Engineer: The target is the anti-sigma factor antagonist from Thiomonas: MDFIEQQAGPVCSVALQGALDIYAAAQVRERLADLIAQHPLIELQLAEVDEIDASGVQILLAAKQQASNLEHSLRLTAHSPAVIDALELCGLLAYFGDPVVEFGRSSQAKEHA

The starting nanobody, numbered sequentially like the target, is: QVQLVETGGGLVQPGGSLRLSCAASGFTFRRVAMGWARQVPGKGLEWVSYITTLGYENYQDSVKGRFTISRDNAKSTVYLQMNSLKPEDTAVYYCATLRADGSSGDLIISWGQGTQVTVSS

The predicted pose of the binder on its target:
Amino acid sequence: MDFIEQQAGPVCSVALQGALDIYAAAQVRERLADLIAQHPLIELQLAEVDEIDASGVQILLAAKQQASNLEHSLRLTAHSPAVIDALELCGLLAYFGDPVVEFGRSSQAKEHA
Amino acid sequence: QVQLVETGGGLVQPGGSLRLSCAASGFTFRRVAMGWARQVPGKGLEWVSYITTLGYENYQDSVKGRFTISRDNAKSTVYLQMNSLKPEDTAVYYCATLRADGSSGDLIISWGQGTQVTVSS
Repeated sequence: MDFIEQQAGPVCSVALQGALDIYAAAQVRERLADLIAQHPLIELQLAEVDEIDASGVQILLAAKQQASNLEHSLRLTAHSPAVIDALELCGLLAYFGDPVVEFGRSSQAKEHA
Repeated sequence: QVQLVETGGGLVQPGGSLRLSCAASGFTFRRVAMGWARQVPGKGLEWVSYITTLGYENYQDSVKGRFTISRDNAKSTVYLQMNSLKPEDTAVYYCATLRADGSSGDLIISWGQGTQVTVSS
């Protein structure tokens, strides 16, 4: 599991690459928790997540809860087919937003005042 | 309604210092991340620094070690201490909210009117 991080003003964009599963869980959980605390907005790009299991879904849930608790933002974008399938099986597509809205939203909208 | 009022700008010589203040009202200040951006002549708007709800600070590389952001939640005020000022720091400085939109995950950014900082001999 690899992280590609880029900073553009108050937005920290993070692309995850590889399997988001039990074997990556501790690394991903720890890194996301740090990033969410340190930035008002994390944009997490999931297009390159080729495998995800229940541990991976739990990490995404915990990240969303942490961001909400801090009044910071976590946005999940560019879902891969594997991520969509896992979220659907867990009944979580609505919790992570309308799939149409999630895939059609441009990054420029995040700077609306 | 969100209101942000910047003060503390002015004319200063290279190497000098200024402290900008941003008095905020119309929202629960302690629950909102805050930041500073600047409009550099001819280059548009660029991010300078922000401070999260937990007090984590972030700085653009060109100001690290020279600028310090801080917040006082009791006074609903965010500060930017600017030391070792350079002519390239000349800009209009804007205070901003970086508020989480709980429904969309976007940031809602509200801006102040700005304060001019001019660094010139």

Analyst: All structures and outcomes here are computed predictions, with no binding measured.

Engineer: The first round puts methionine in place of the binder's Tyr50 and tryptophan in place of Asn58. In CDR2, Tyr50 hydrogen-bonds to target Gln7 and His39 and rests against Pro10 and Pro40; Asn58 grazes Gln7 and His39. Does this hurt or help predicted binding?

Analyst: It hurts greatly. No reliable pose emerges, perhaps because the tyrosine's hydrogen bonds are gone, though either edit could be responsible.

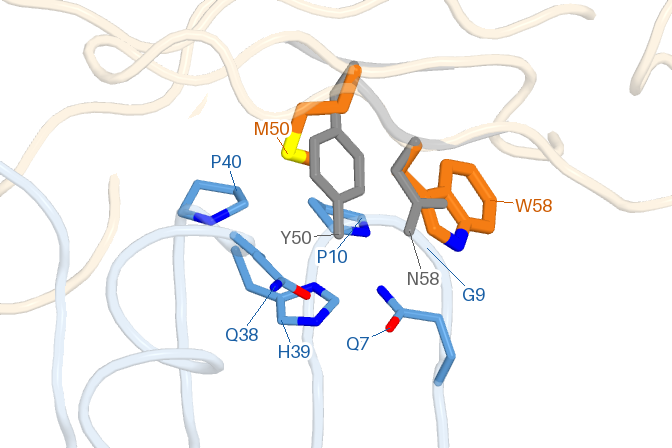
Methionine in place of Tyr50 and tryptophan in place of Asn58, overlaid on the earlier pose, with old side chains gray, new ones orange and target residues, including Gln7 and His39, blue. Dashes in these pictures mark polar contacts in a single prediction; only those that persist from model to model count as bonds in the text.

Engineer: Ser104, in CDR3, has no stable target contact. Does tyrosine in its place improve predicted recognition?

Analyst: Yes, and this becomes the best design so far. Tyr104 only brushes target Arg75, and binder Gly105 loses its backbone hydrogen bond to target Ser73, so the contacts don't explain the gain.

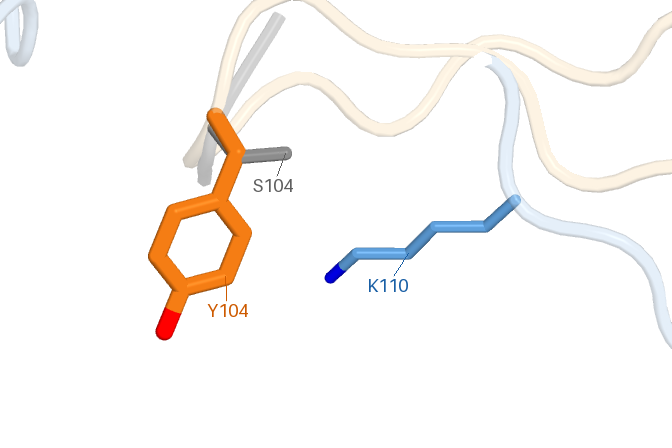
Tyrosine in place of Ser104, with target Lys110.

Engineer: Binder Tyr56 lies against target Ala37 and Gln38, and Leu98 against Pro10 and Pro40. With histidine in place of Tyr56 and phenylalanine in place of Leu98, is modelled binding more or less avid?

Analyst: Far less avid, with no dependable placement. Phenylalanine may fit the prolines poorly, but the edits aren't separated.

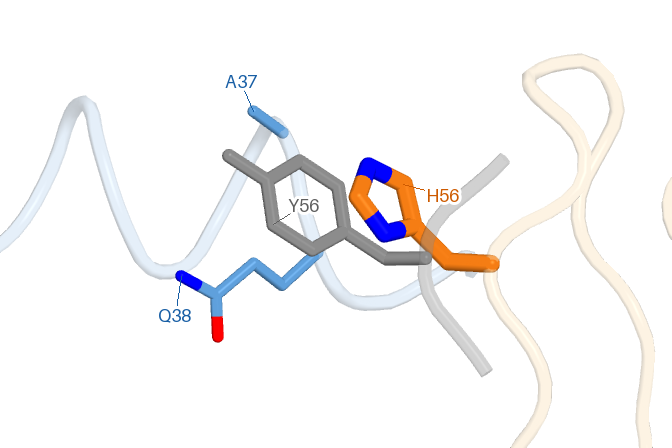
Histidine in place of Tyr56, with target Ala37 and Gln38.

Engineer: Would tryptophan in place of Leu54, which touches target Ala37 and Leu70 from CDR2, be a predicted gain or loss?

Analyst: A loss, and the pose is uncertain. The large ring may be awkward between these helical residues, at least with the rest of CDR2 unchanged.

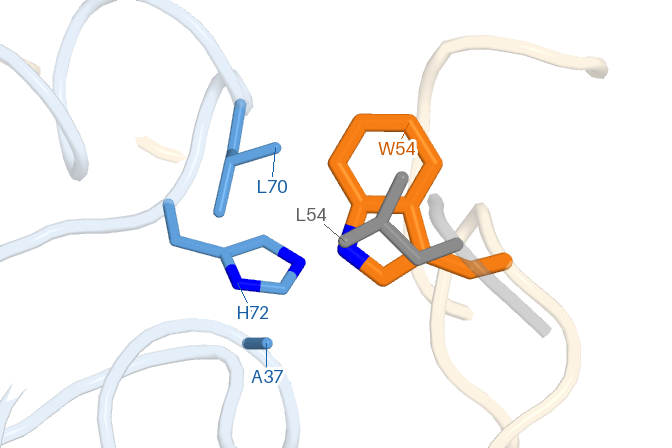
Tryptophan in place of Leu54, with target Ala37, Leu70 and His72.

Engineer: Binder Asp106 makes a backbone hydrogen bond to target Ser73 and a salt bridge with Arg75. Does asparagine in its place hurt or help?

Analyst: Neither, by prediction, so aspartate stays. Asn106 keeps the backbone bond and hydrogen-bonds to Arg75, suggesting a neutral polar partner is enough.

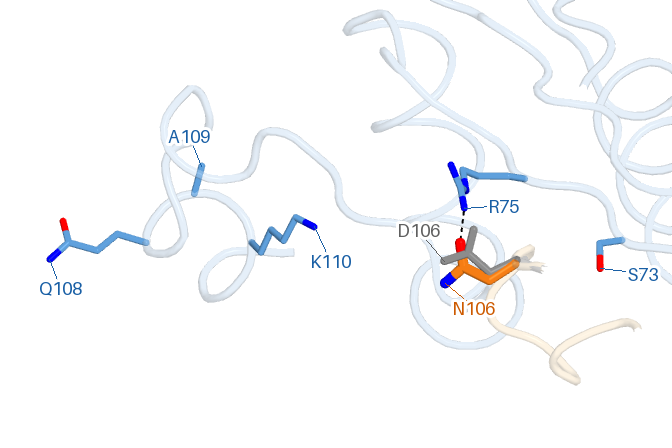
Asparagine in place of Asp106, with target Ser73 and Arg75.

Engineer: Does valine in place of Ile108, a CDR3 residue grazing target Lys110, improve recognition?

Analyst: No, predicted recognition is about the same, and the edit is dropped. The shorter valine has no lasting contact, so that touch probably matters little.

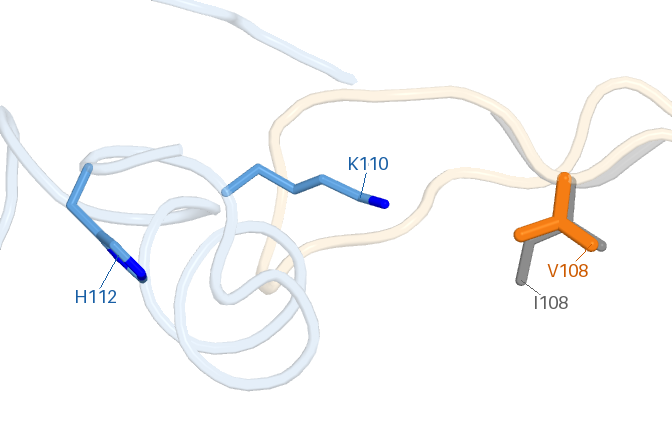
Valine in place of Ile108, with target Lys110 and His112.

Engineer: Next come phenylalanine in place of Arg31 and glycine in place of Ser110. In CDR1, Arg31 packs and forms a salt bridge with target Glu71; binder Ser110 has no regular partner. More or less avid?

Analyst: Much less avid in the prediction, with no settled pose. Losing the charge pair is a plausible cause, though glycine could also loosen CDR3.

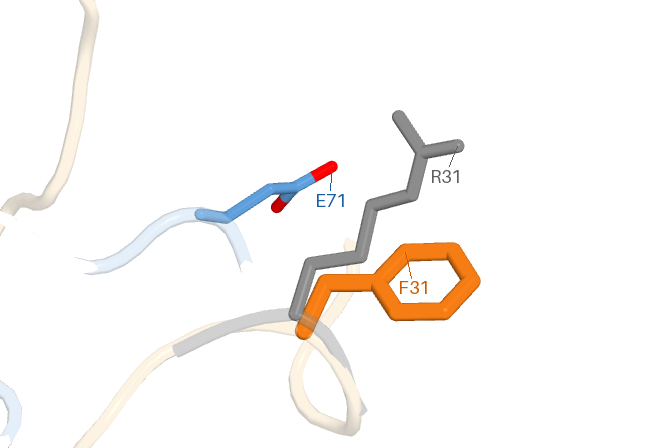
Phenylalanine in place of Arg31, with target Glu71.

Engineer: Binder Ile109 skims target Lys110 and Glu111. Would tyrosine in place of Ile109, with lysine in place of the noncontacting Ser110, be a gain or a loss?

Analyst: A large predicted loss, without a trustworthy pose. The sparse original contacts don't account for it.

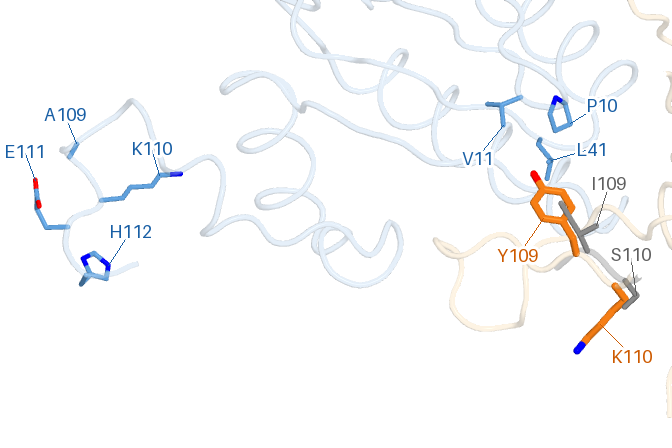
Tyrosine in place of Ile109 and lysine in place of Ser110, with target Lys110 and Glu111.

Engineer: Binder Ala100 sits against target Glu71 and His72, while Tyr104 brushes Arg75. Do valine in place of Ala100 and tryptophan in place of Tyr104 hurt or help?

Analyst: They hurt predicted binding badly, leaving the placement unclear. Both add bulk and might crowd CDR3, but neither can be singled out.

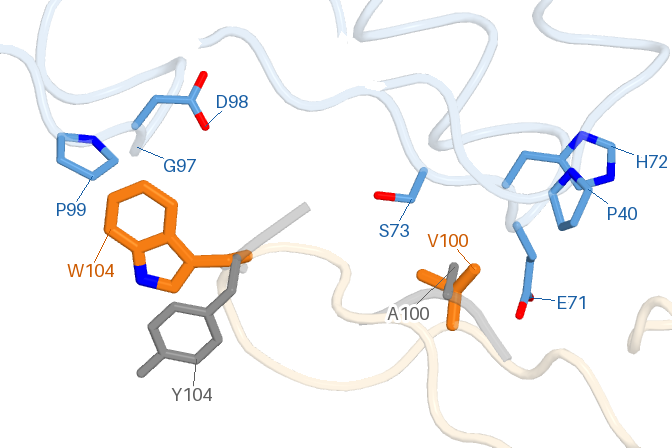
Valine in place of Ala100 and tryptophan in place of Tyr104, with target Glu71, His72 and Asp98.

Engineer: The binder's Gly105 backbone hydrogen-bonds to target Arg75, and Asp106 engages Ser73 and Arg75. Do aspartate in place of Gly105 and asparagine in place of Asp106 improve recognition?

Analyst: Yes, predicted recognition improves greatly, making this the best design so far. The pose shifts. Asp105 keeps the backbone bond and forms a salt bridge with target Lys64, despite the like charge of target Asp98 nearby. Asn106 hydrogen-bonds to Ser73 and Arg75. Binder Tyr104 gains backbone hydrogen bonds to target Lys64 and Leu74 and leans on Ser68. Asparagine alone changes little, so Asp105 probably drives the gain, though it may need its new neighbour.

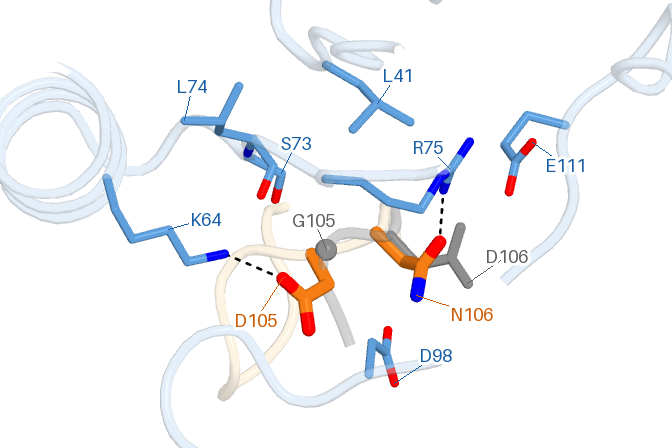
Aspartate in place of Gly105 and asparagine in place of Asp106, with target Lys64, Ser73, Arg75 and Asp98.

Engineer: Now take threonine in place of that newly engaged Tyr104, and valine in place of Thr52, which contacts target Gln38, His39 and His72. More or less avid?

Analyst: Far less avid, as modelled. Val52 keeps those contacts, but Thr104 holds none steadily, and binder Thr53 loses its hydrogen bonds to target Leu70 and His72. Threonine may be too short to seat CDR3.

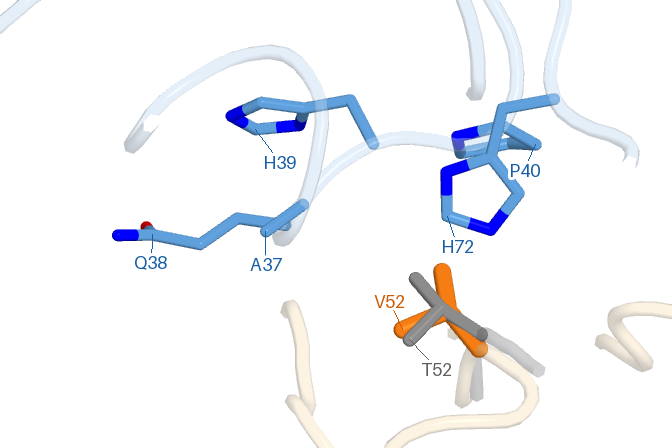
Valine in place of Thr52, with target Gln38, His39 and His72.

Engineer: Would valine in place of Thr52 alone, against those same target residues, be a gain or a loss?

Analyst: Neither is predicted, so threonine stays. Similar in shape, valine packs the same way, and Thr53 again loses its bonds. That implicates the removal of Tyr104 in the previous round's loss.

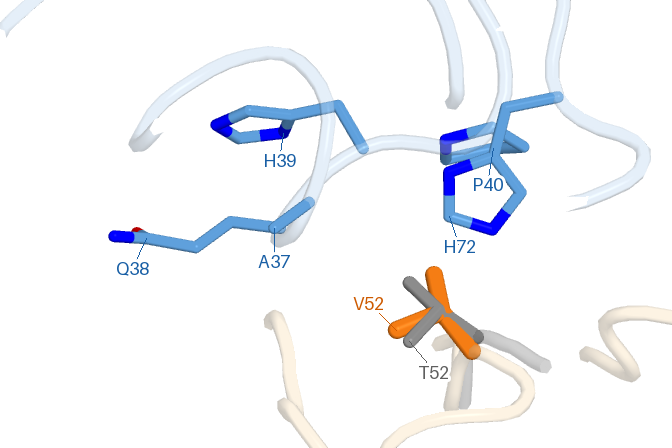
Valine in place of Thr52, with target Gln38, His39 and His72.

Engineer: Does tyrosine in place of Leu98, the CDR3 residue against target Pro10 and Pro40, hurt or help?

Analyst: It sharply hurts computed binding, and no convincing pose appears. These loop prolines seem to suit a branched aliphatic side chain better than a long, rigid aromatic one.

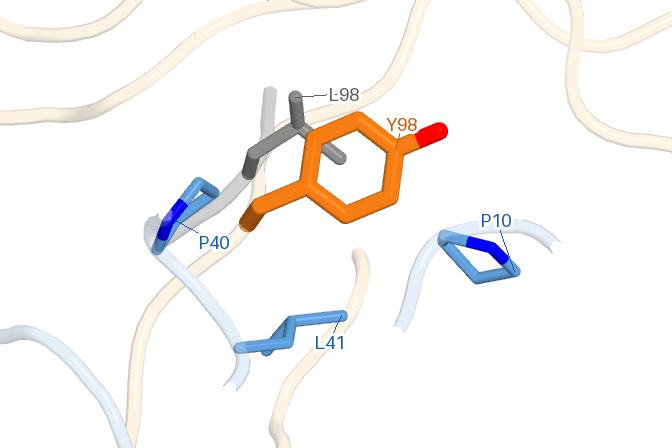
Tyrosine in place of Leu98, with target Pro10, Pro40 and Leu41.

Engineer: Does recognition improve with tyrosine in place of Leu98 at those prolines, plus valine in place of Thr52 beside target Gln38, His39 and His72?

Analyst: No, predicted recognition worsens greatly, although both positions keep their partners. Binder Ala33 gains contact with target Pro40, and Asn58 bonds to the target's Gln38 backbone. However, binder Trp47 leaves Pro10, and Thr53 loses bonds to Leu70 and His72. Accommodating tyrosine may disturb the surrounding fit.

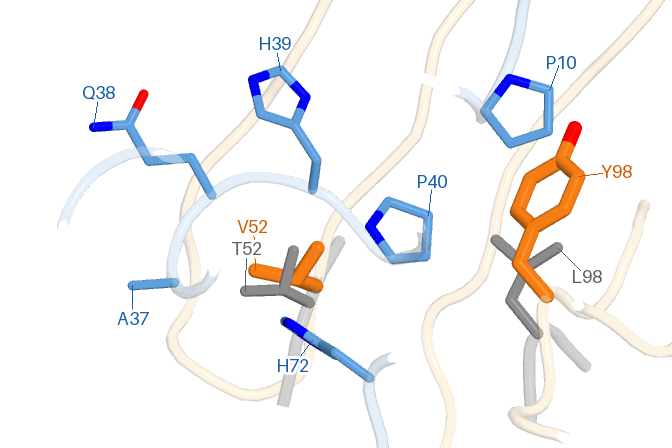
Valine in place of Thr52 and tyrosine in place of Leu98, with target Pro10, Pro40 and His72.

Engineer: What about tryptophan in place of Leu54, at target Ala37 and Leu70, with tyrosine in place of Leu98, at the prolines? More or less avid?

Analyst: Much less avid by prediction, with the pose unresolved. Each edit is harmful alone, so both may contribute.

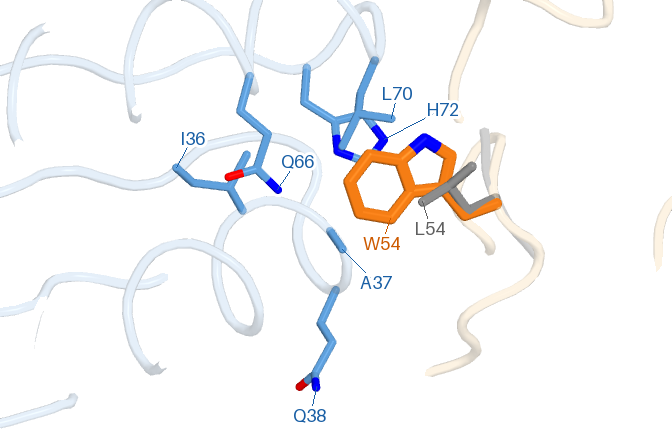
Tryptophan in place of Leu54, overlaid on the earlier pose, with target Ala37 and Leu70.

Engineer: Would valine in place of Thr52 with tryptophan in place of Leu54 be a gain or a loss? The old pair covers target Ala37 through His39, Leu70 and His72.

Analyst: Neither, in the prediction, so they aren't kept. Val52 meets target Pro40 and His72, while Trp54 rests on Ala37 and hydrogen-bonds to its backbone. Binder Tyr50 trades its bond to target Gln7 for one to Gln38, and Asn58 picks up Gln7. Binder Arg31 loses its Glu71 packing, and Thr53 its Leu70 bond. This rearrangement may offset tryptophan's cost.

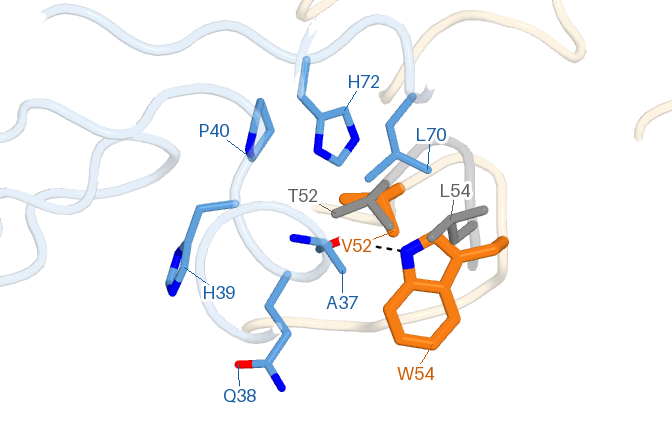
Valine in place of Thr52 and tryptophan in place of Leu54, with target Ala37, Pro40 and His72.

Engineer: Which design is best overall?

Analyst: The one carrying Tyr104, Asp105 and Asn106. Its predicted binding is far better than the starting design's, with moderate confidence in the interface: QVQLVETGGGLVQPGGSLRLSCAASGFTFRRVAMGWARQVPGKGLEWVSYITTLGYENYQDSVKGRFTISRDNAKSTVYLQMNSLKPEDTAVYYCATLRADGSYDNLIISWGQGTQVTVSS

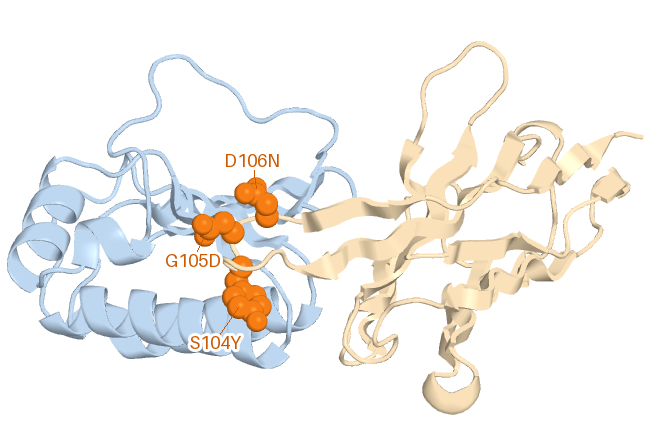
The final complex, with the target pale blue, the binder pale orange and side chains that differ from the start as orange spheres.

Engineer: What does this target want from a binder?

Analyst: The predictions favor a CDR3 whose backbone hydrogen-bonds along the target's strand from Ser73 to Arg75. It carries tyrosine at 104 against target Ser68 and Glu71, aspartate at 105 for Lys64, and a polar partner at 106 for Arg75.

They also favor keeping binder Leu98 on the target's prolines, alongside Trp47, Tyr50 and Leu107, and Arg31 paired with target Glu71, though of these only Leu98 is edited alone. Binder position 52 accepts threonine or valine. They disfavor aromatics at 98, threonine at 104, and tryptophan at 54 without valine at 52.